Mutating a nanobody against a DUF4258 protein

The target is a DUF4258 domain-containing protein from Candidatus Daviesbacteria, and the sequence used may be just one domain of it. Its binding site combines helix, strand and loop residues with the N-terminus of the chain. The binder is a nanobody (VHH).

Target sequence: MKIVFTDHLLTRLKQRKISRNIVKEIFNQSLENYWDNLRNRHIVIGEVLYQGKYRKVMVAYDIIEKRIEAVTIHPITETEIKHRLQSGRWNYEKSKRKES

Starting binder: QVQLVESGGGLVQPGRSLRLSCAASGYTYSPFLMAWYRQAPGKQRELVASIINNGYTYYADSVKGRFTISRDNGKNTVYLQMNSLKPEDTAVYYCNVGFDDYWGQGTQVTVSS

The two are predicted to dock like this:
Amino acid sequence: MKIVFTDHLLTRLKQRKISRNIVKEIFNQSLENYWDNLRNRHIVIGEVLYQGKYRKVMVAYDIIEKRIEAVTIHPITETEIKHRLQSGRWNYEKSKRKES
Amino acid sequence: QVQLVESGGGLVQPGRSLRLSCAASGYTYSPFLMAWYRQAPGKQRELVASIINNGYTYYADSVKGRFTISRDNGKNTVYLQMNSLKPEDTAVYYCNVGFDDYWGQGTQVTVSS
């Protein structure tokens, strides 16, 4: 299975001089995983170097057969995550997930 | 340091079953993606099956309905149940975890009369 970047995401990464490896690192960490009920997309969160600081950064993605399409990337705060969960916009995507 | 250990390969007759296991150690978090690849002599390595941490699975057409991938996130272990084995399933089977280009040593599966 491969990660494919949308043209929109590739353009944003180039403009902001963000390494493609940052996206890979976020997936490899897979610290938090959610479903976005508004956009019908999967969300993965890692903690990575972004604009000079380590912070939580989310990637929204779709699963299309044998590939993962990464669609957008942006930093996110704990307060924003909490709000999206409380509002019901996001749900946990790991009823069987275990931290370890 | 990430380590991947495959087990469960062997020599079996056509129509029999094998169960492969791959234990991943050295991961701080539950891996996003766990996958099985295989490589037959003289051929390119191909994806057999994959599973992500939300339960989504993918199977190559050649193994659909015969092979089942599963994972135990508590043990960071991925399994491949291989039923109704055919001679064309003969290959070295490799475990791959995440997108880090970490691979196990491989386990040989030979299906022959």

Every structure and outcome here is computed, and none has been checked by experiment. Numbering runs sequentially along each chain rather than by an antibody scheme, and residues belong to the binder unless labelled as the target's. Each mutant is made from and compared with the working design, the best so far, which changes only where stated.

1. Q: What would you expect if Y29I+Y56R were applied to the starting binder? A: Expect much weaker binding. Tyr29 in CDR1 lies against target Gln29 and Leu31, and Tyr56 in CDR2 against target Ile63. The mutant has no reliable modelled pose. Losing both rings and placing a charge near an isoleucine may be responsible, but the two mutations cannot be separated.

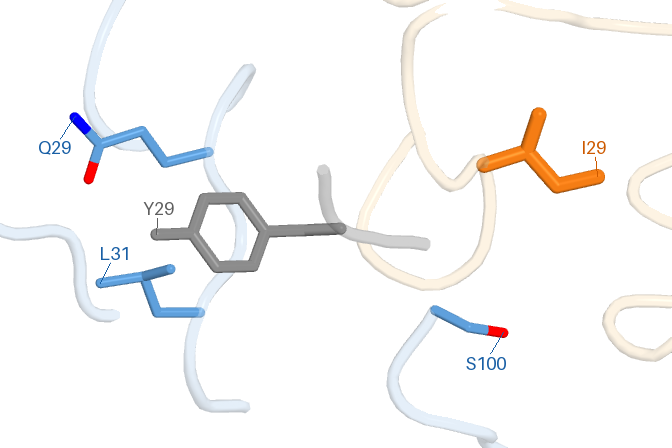
Y29I laid onto the earlier pose near target Gln29 and Leu31, with the old side chain gray, the new one orange and target residues blue. Each close-up shows one of several predicted models, with close polar atoms joined by dashes; the text counts only contacts that most of the models share.

2. Q: Does N53Q+D100T reduce predicted binding? A: Yes, it reduces it sharply. Asn53 in CDR2 hydrogen-bonds to target Ser30, while Asp100 in CDR3 only grazes target Lys24. No dependable pose emerges. Glutamine keeps the amide but is longer, which may spoil the bond's geometry.

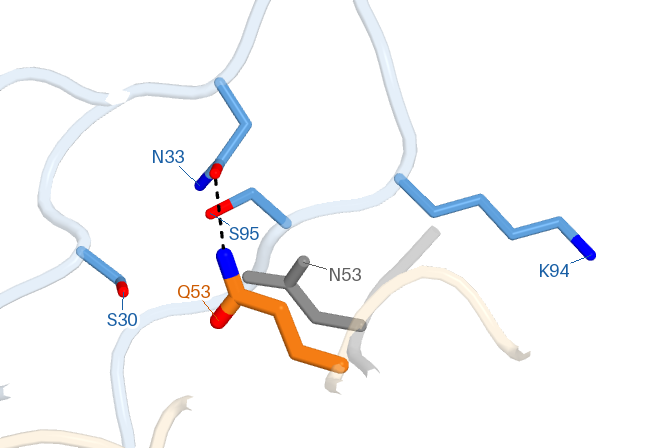
N53Q with target Ser30, Asn33, Lys94 and Ser95.

3. Q: What is I52N+F99G likely to do to modelled binding? A: Likely diminish it greatly. Ile52 in CDR2 meets target Ile63, and Phe99 in CDR3 covers target Ile3, Phe27 and Ile68. The mutant cannot be placed with confidence, plausibly because a polar amide and a glycine leave these hydrophobic surfaces without partners.

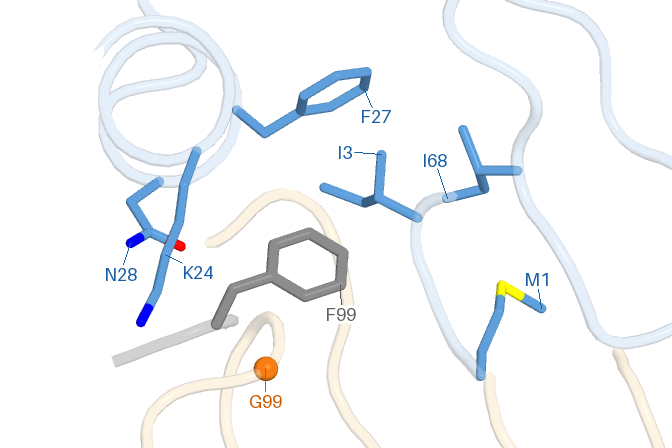
F99G laid onto the earlier pose near target Ile3, Phe27 and Ile68.

4. Q: If we make S30Q+D100E, do we lose predicted affinity? A: No, we gain it. Ser30 in CDR1 brushes target Gln29 and Ser30, and the longer Gln30 also reaches Asn28 and Arg97 of the target. Position 100 trades a faint contact with target Lys24 for one with Lys2. Such light contacts do not clearly explain the gain. Both mutations enter the working design.

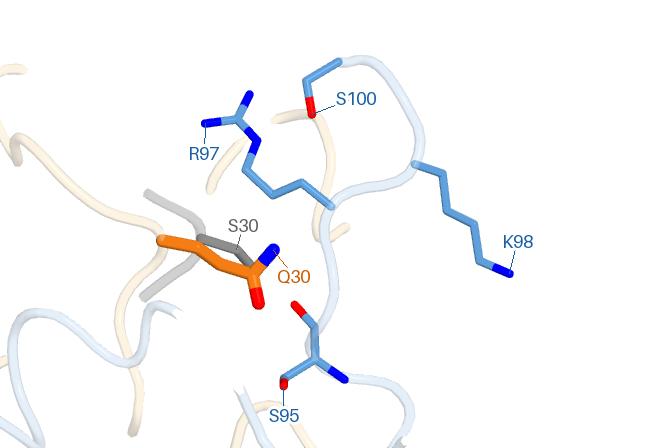
S30Q with target Ser95, Arg97 and Lys98.

5. Q: Is the Y56I+E100D mutant predicted to bind less or more avidly than the working design? A: Less avidly. Ile56 still meets target Ile63, as Tyr56 does, but the shorter Asp100 gives up the glancing contact with target Lys2. The smaller surface at 56, the shorter reach at 100, or both could account for the loss.

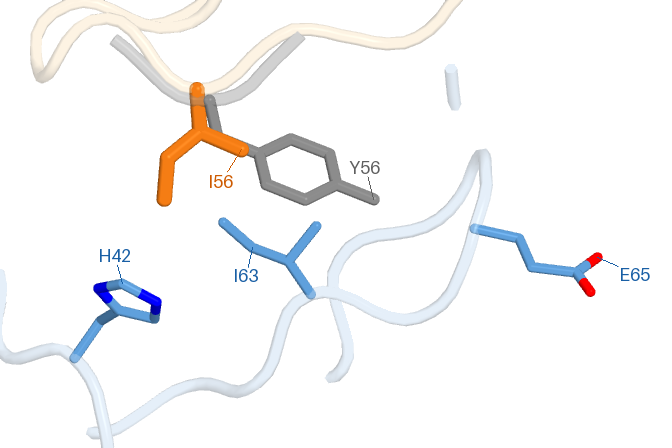
Y56I with target His42, Ile63 and Glu65.

6. Q: What would you expect from Y29H+F32W? A: Expect far weaker binding. Phe32 in CDR1 nestles among target Phe27, Ser30, Tyr61 and Ile68, and Tyr29 rests on target Gln29 and Leu31. Both positions stay aromatic, yet no credible pose results. Tryptophan may be too bulky for its niche, or histidine too small and polar to replace tyrosine.

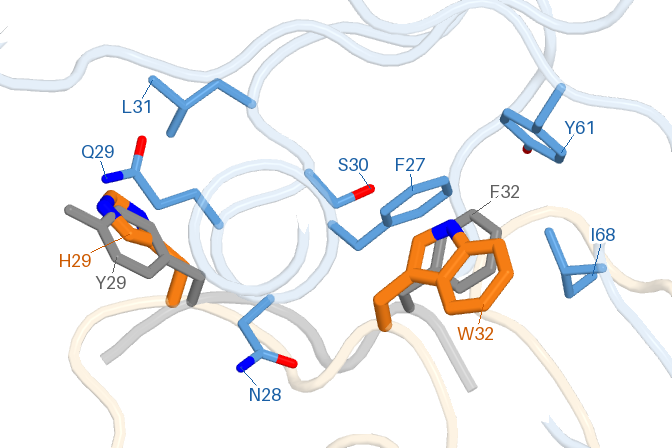
F32W and Y29H with target Phe27, Gln29, Leu31, Tyr61 and Ile68.

7. Q: Does L33W+N54R reduce predicted binding? A: Yes, severely. Trp33 in CDR1 keeps leucine's contact with target Met1. In CDR2, Asn54 hydrogen-bonds to target Glu93, whereas Arg54 forms a salt bridge with it and hydrogen-bonds to target Asn33, Tyr61 and the Lys96 backbone. However, Phe32 loses target Ser30 and Phe99 loses target Lys2. The larger side chains may gain local bonds at the expense of the overall fit.

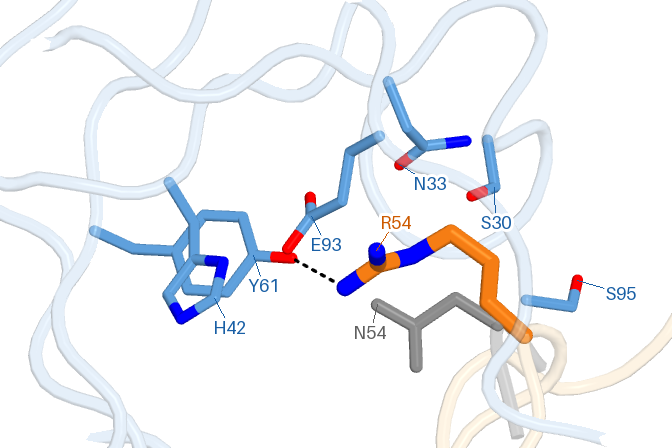
N54R with target Asn33, Tyr61 and Glu93, the old binder laid onto the new pose.

8. Q: What is F32I+Y56K likely to do to modelled binding? A: Likely cut it substantially. The mutant removes the ring lying among target Phe27, Tyr61 and Ile68 and the ring against target Ile63, and its pose is unreliable. Branched isoleucine probably cannot mimic a flat ring, and charged lysine seems a poor partner for a nonpolar patch.

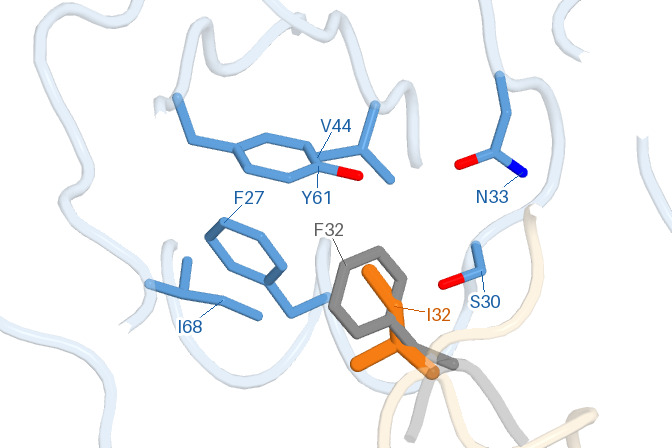
F32I with target Phe27, Ser30, Tyr61 and Ile68.

9. Q: If we make Y58N+G98A, do we lose predicted affinity? A: Yes, it falls steeply. Tyr58 in CDR2 lies along target Glu65 and Lys66; Asn58 instead touches target Met1 and bonds to the Glu65 backbone. In CDR3, Gly98 skims target Lys24 and Asn28, while Ala98 meets target Ile3. Phe32 and Phe99 pick up contacts, but Ile52 loses target Ile63 and Phe99 loses target Lys2. The new contacts apparently do not repay the lost packing.

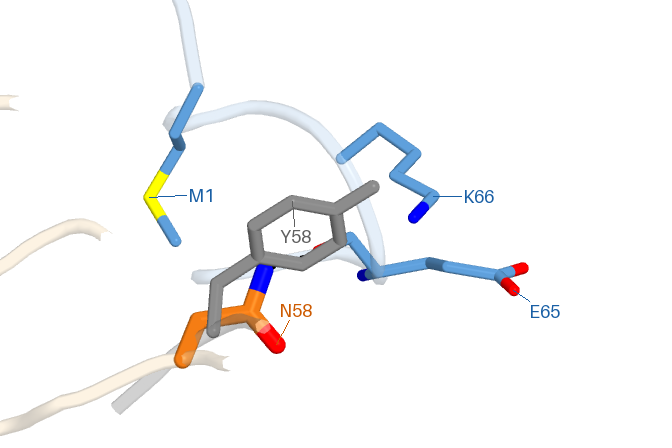
Y58N with target Met1, Glu65 and Lys66.

10. Q: Is I52L+G98N+E100L predicted to bind less or more avidly? A: Less avidly. Leu52 keeps target Ile63 but lets go of Met1, and Asn98 adds a hydrogen bond to target Asn28. Leu100 finds no lasting partner, and the salt bridge from Asp101 to target Lys24 disappears. Disturbance of CDR3 is a possible cause, though no mutation is isolated.

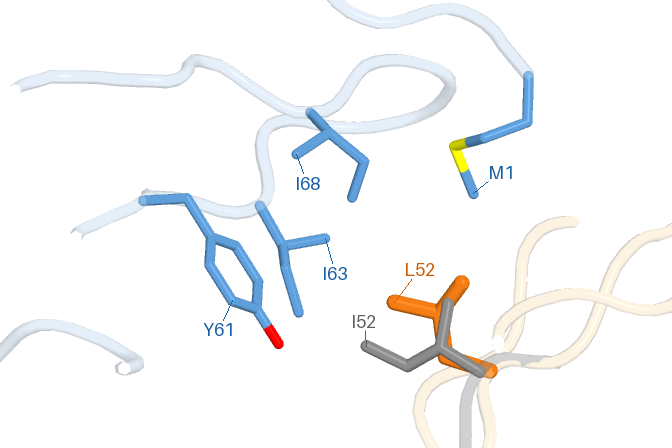
I52L with target Met1, Tyr61, Ile63 and Ile68.

11. Q: What would you expect from Q30R+N54G+Y58Q? A: Expect much weaker binding. Arg30 stays peripheral, and Gly54 forfeits the hydrogen bond to target Glu93, merely skirting the loop beyond it. Gln58 touches target Met1 and Lys66 and bonds to the Glu65 backbone. As with Asn58, an amide may be a poor substitute for tyrosine's broad face.

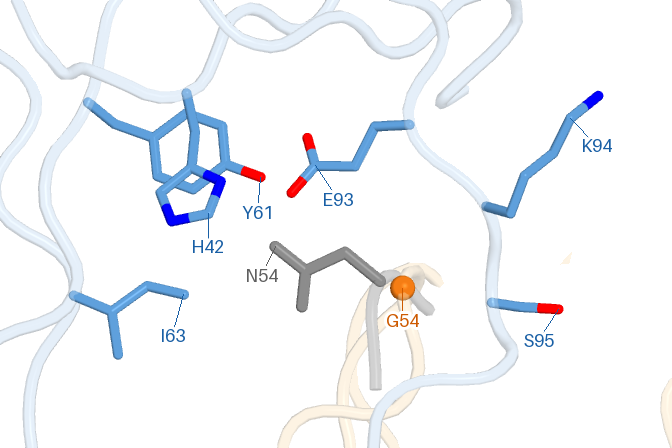
N54G with target His42, Tyr61, Glu93, Lys94 and Ser95.

12. Q: Does Q30S+E100L reduce predicted binding? A: Yes, greatly. Ser30 retains only a faint touch on target Asn28, and Leu100 loses target Lys2. Phe99 shifts from target Lys2 to Lys24 and Phe32 gains target Ile3, while Asp101 loses its salt bridge to target Lys24. These modest changes do not readily explain so large a drop.

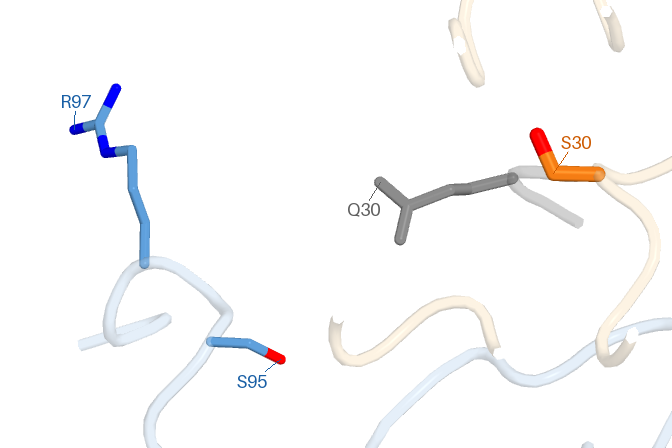
Q30S with target Ser95 and Arg97.

13. Q: What is N53Y+G98N likely to do to modelled binding? A: Likely diminish it. Tyr53 abandons the hydrogen bond to target Ser30 for contact with target Asn33 and bonds to target Glu93 and Ser95. Asn98, Glu100 and the Phe99 backbone all bond to target Asn28, but Tyr29 loses target Gln29 and Asp101 loses its salt bridge. The added bonds seem not to offset those displaced contacts.

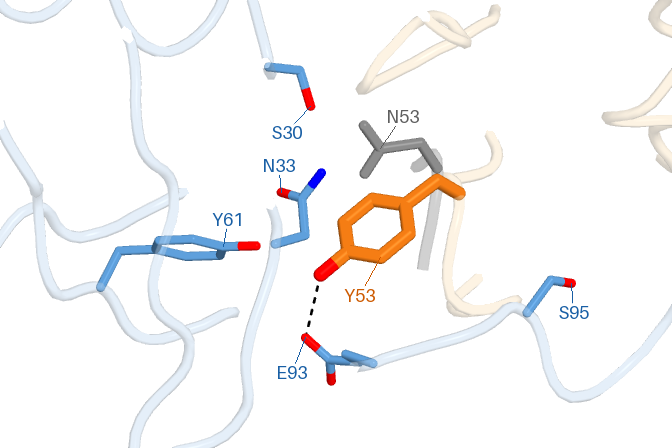
N53Y with target Ser30, Asn33, Glu93 and Ser95.

14. Q: If we make I52L+N54H, do we lose predicted affinity? A: No, it rises. His54 stays against target Glu93 but hydrogen-bonds to target Tyr61 instead. Leu52 holds target Ile63 and releases Met1, which framework Leu47 now touches. A compact polar ring may suit the space by target Tyr61, though the credit belongs to the pair. Both mutations join the working design.

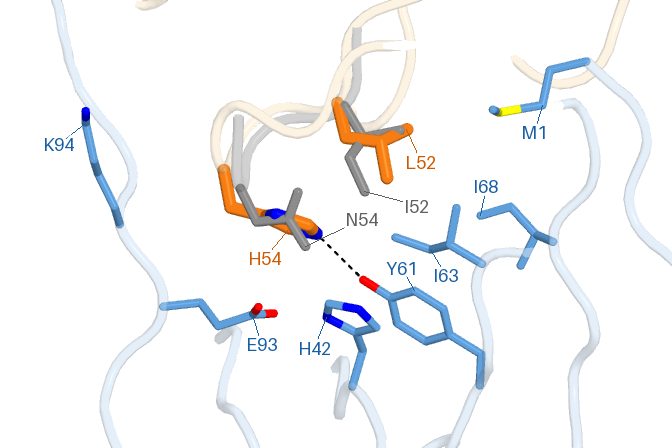
N54H and I52L with target Met1, Tyr61, Ile63 and Glu93.

15. Q: Is Q30H+N53Y predicted to bind less or more avidly? A: Far less avidly. His30 skims only target Asn28, where Gln30 also reaches target Gln29 and Ser95. Tyr53 loses the bond to target Ser30 and hardly reaches target Asn33, and Leu47 leaves target Met1. This again suggests that 53 suits a short polar side chain.

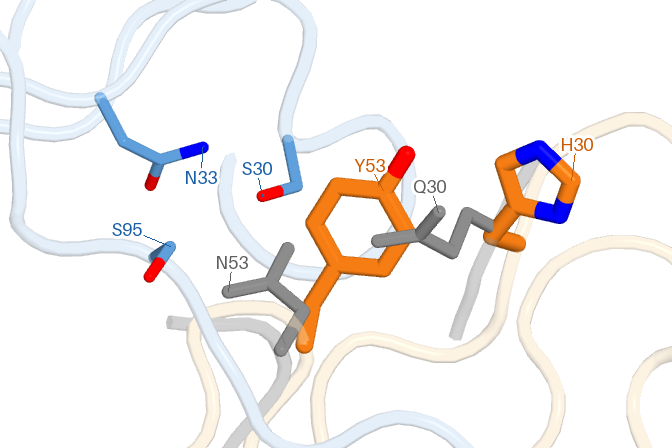
N53Y and Q30H with target Ser30, Asn33 and Ser95.

16. Q: What would you expect from Y29F+L33F+H54Y? A: Expect far weaker binding. Phe29 trades target Leu31 for Asn28, Phe33 adds target Ile3 to Met1, and Tyr54 keeps the bond to target Tyr61 while reaching target Asn33. The pose shifts, parting Leu52 from target Ile63 and Leu47 from target Met1. Extra bulk at 33 or 54 may push the binder out of place.

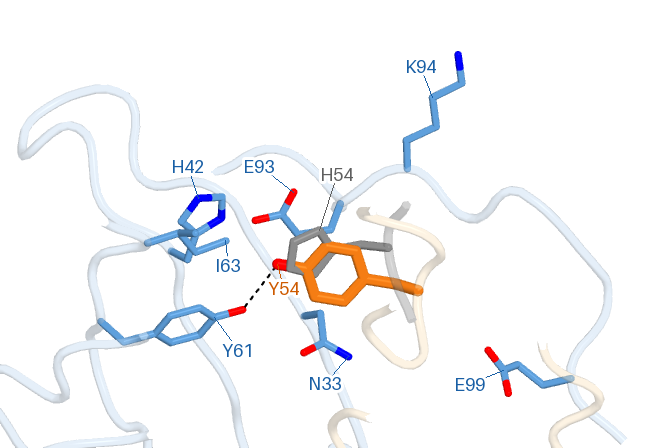
H54Y with target Asn33, Tyr61, Ile63 and Glu93.

17. Q: Does Q30N+E100N reduce predicted binding? A: Yes, it reduces it. Asn30 slips away from target Asn28, Gln29 and Ser95 and just brushes target Arg97. In this working design Glu100 forms a salt bridge with target Lys2, which neutral Asn100 cannot, and Leu47 also loses target Met1. These losses may matter because little replaces them.

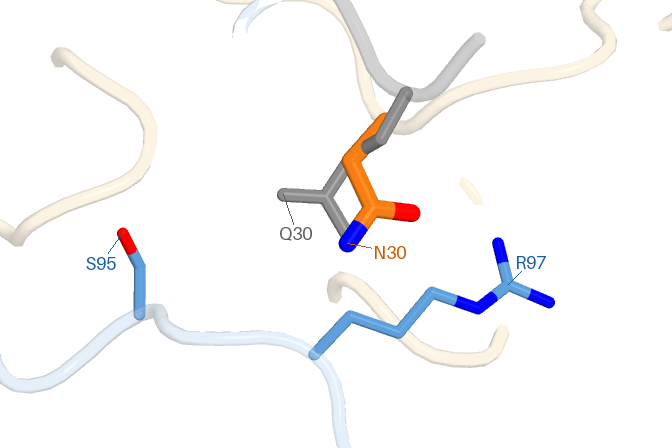
Q30N with target Ser95 and Arg97.

18. Q: What is Q30I+F99I+E100G likely to do to modelled binding? A: Likely enhance it. Ile99 keeps target Ile3 and Phe27 and exchanges Lys2 and Ile68 for the target's helical Lys24 and Asn28. Ile30 only grazes target Asn28, but Tyr27 now hydrogen-bonds to that residue, Tyr29 leans on it, and Phe32 gains target Ile3. The salt bridges from positions 100 and 101 both vanish, so neither appears essential. A smaller hydrophobe beside a flexible glycine may let the loops settle closer to the helix. All three mutations enter the working design.

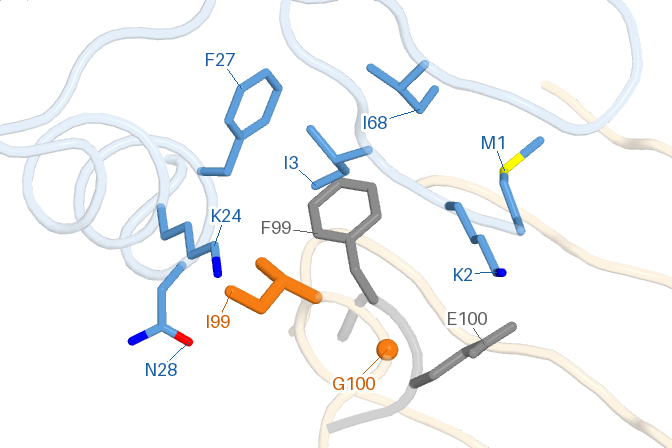
F99I and E100G with target Lys2, Ile3, Lys24, Phe27 and Asn28.

19. Q: If we make Y29I+F32I+S50Y, do we lose predicted affinity? A: Yes, heavily. Tyr29 spans target Asn28, Gln29 and Leu31, Phe32 sits among target Ile3, Phe27, Tyr61 and Ile68, and Ser50 in CDR2 touches target Met1. No trustworthy pose remains. Removing both rings probably weakens CDR1's hold, and tyrosine at 50 may crowd the methionine.

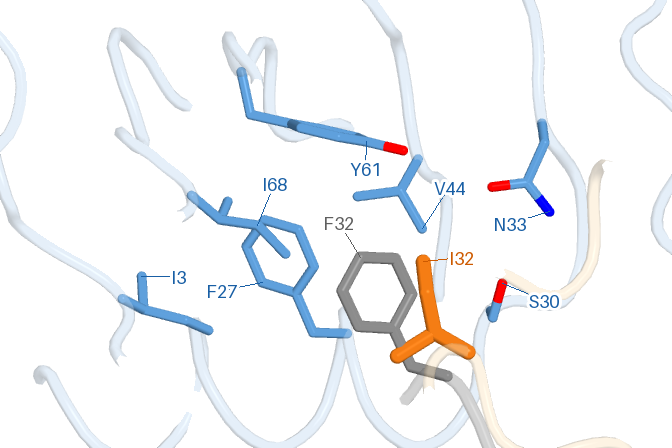
F32I with target Ile3, Phe27, Tyr61 and Ile68.

The best design overall is mutant 18, which differs from the start by S30I+I52L+N54H+F99I+D100G. It is predicted to bind far better than the starting nanobody, and its interface is modelled with confidence.

Final binder: QVQLVESGGGLVQPGRSLRLSCAASGYTYIPFLMAWYRQAPGKQRELVASILNHGYTYYADSVKGRFTISRDNGKNTVYLQMNSLKPEDTAVYYCNVGIGDYWGQGTQVTVSS

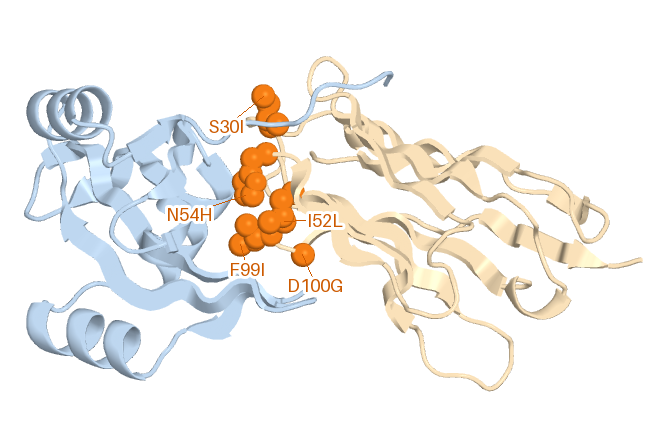
The final complex, with the target pale blue, the binder pale orange and the side chains that differ from the start as orange spheres.

Because the mutations always come in groups, preferences at single positions are inferences. The predictions favor nonpolar cover for target Ile3, Phe27, Ile63 and Ile68, supplied by Phe32, Leu52 and a medium-sized hydrophobe such as isoleucine at 99. They favor tyrosines at 29, 56 and 58, lying against target Leu31, Ile63 and the Glu65 and Lys66 loop respectively. Target Met1 is held by Leu33, Ser50, Leu52 and Tyr56, with framework Tyr37 bonding to its backbone. The favored polar partners are Asn53 for target Ser30, His54 for target Tyr61 and Tyr27 for target Asn28. Positions 30 and 100 make little direct contact in the final design and follow no simple rule.

The predictions argue against replacing the rings at 29, 32, 56 and 58, enlarging 33, 50, 53 or Gly98, putting glycine, arginine or tyrosine at 54, and stripping the hydrophobic side chains from 52 and 99. Above all, they favor preserving this packing over adding hydrogen bonds or salt bridges that disturb it.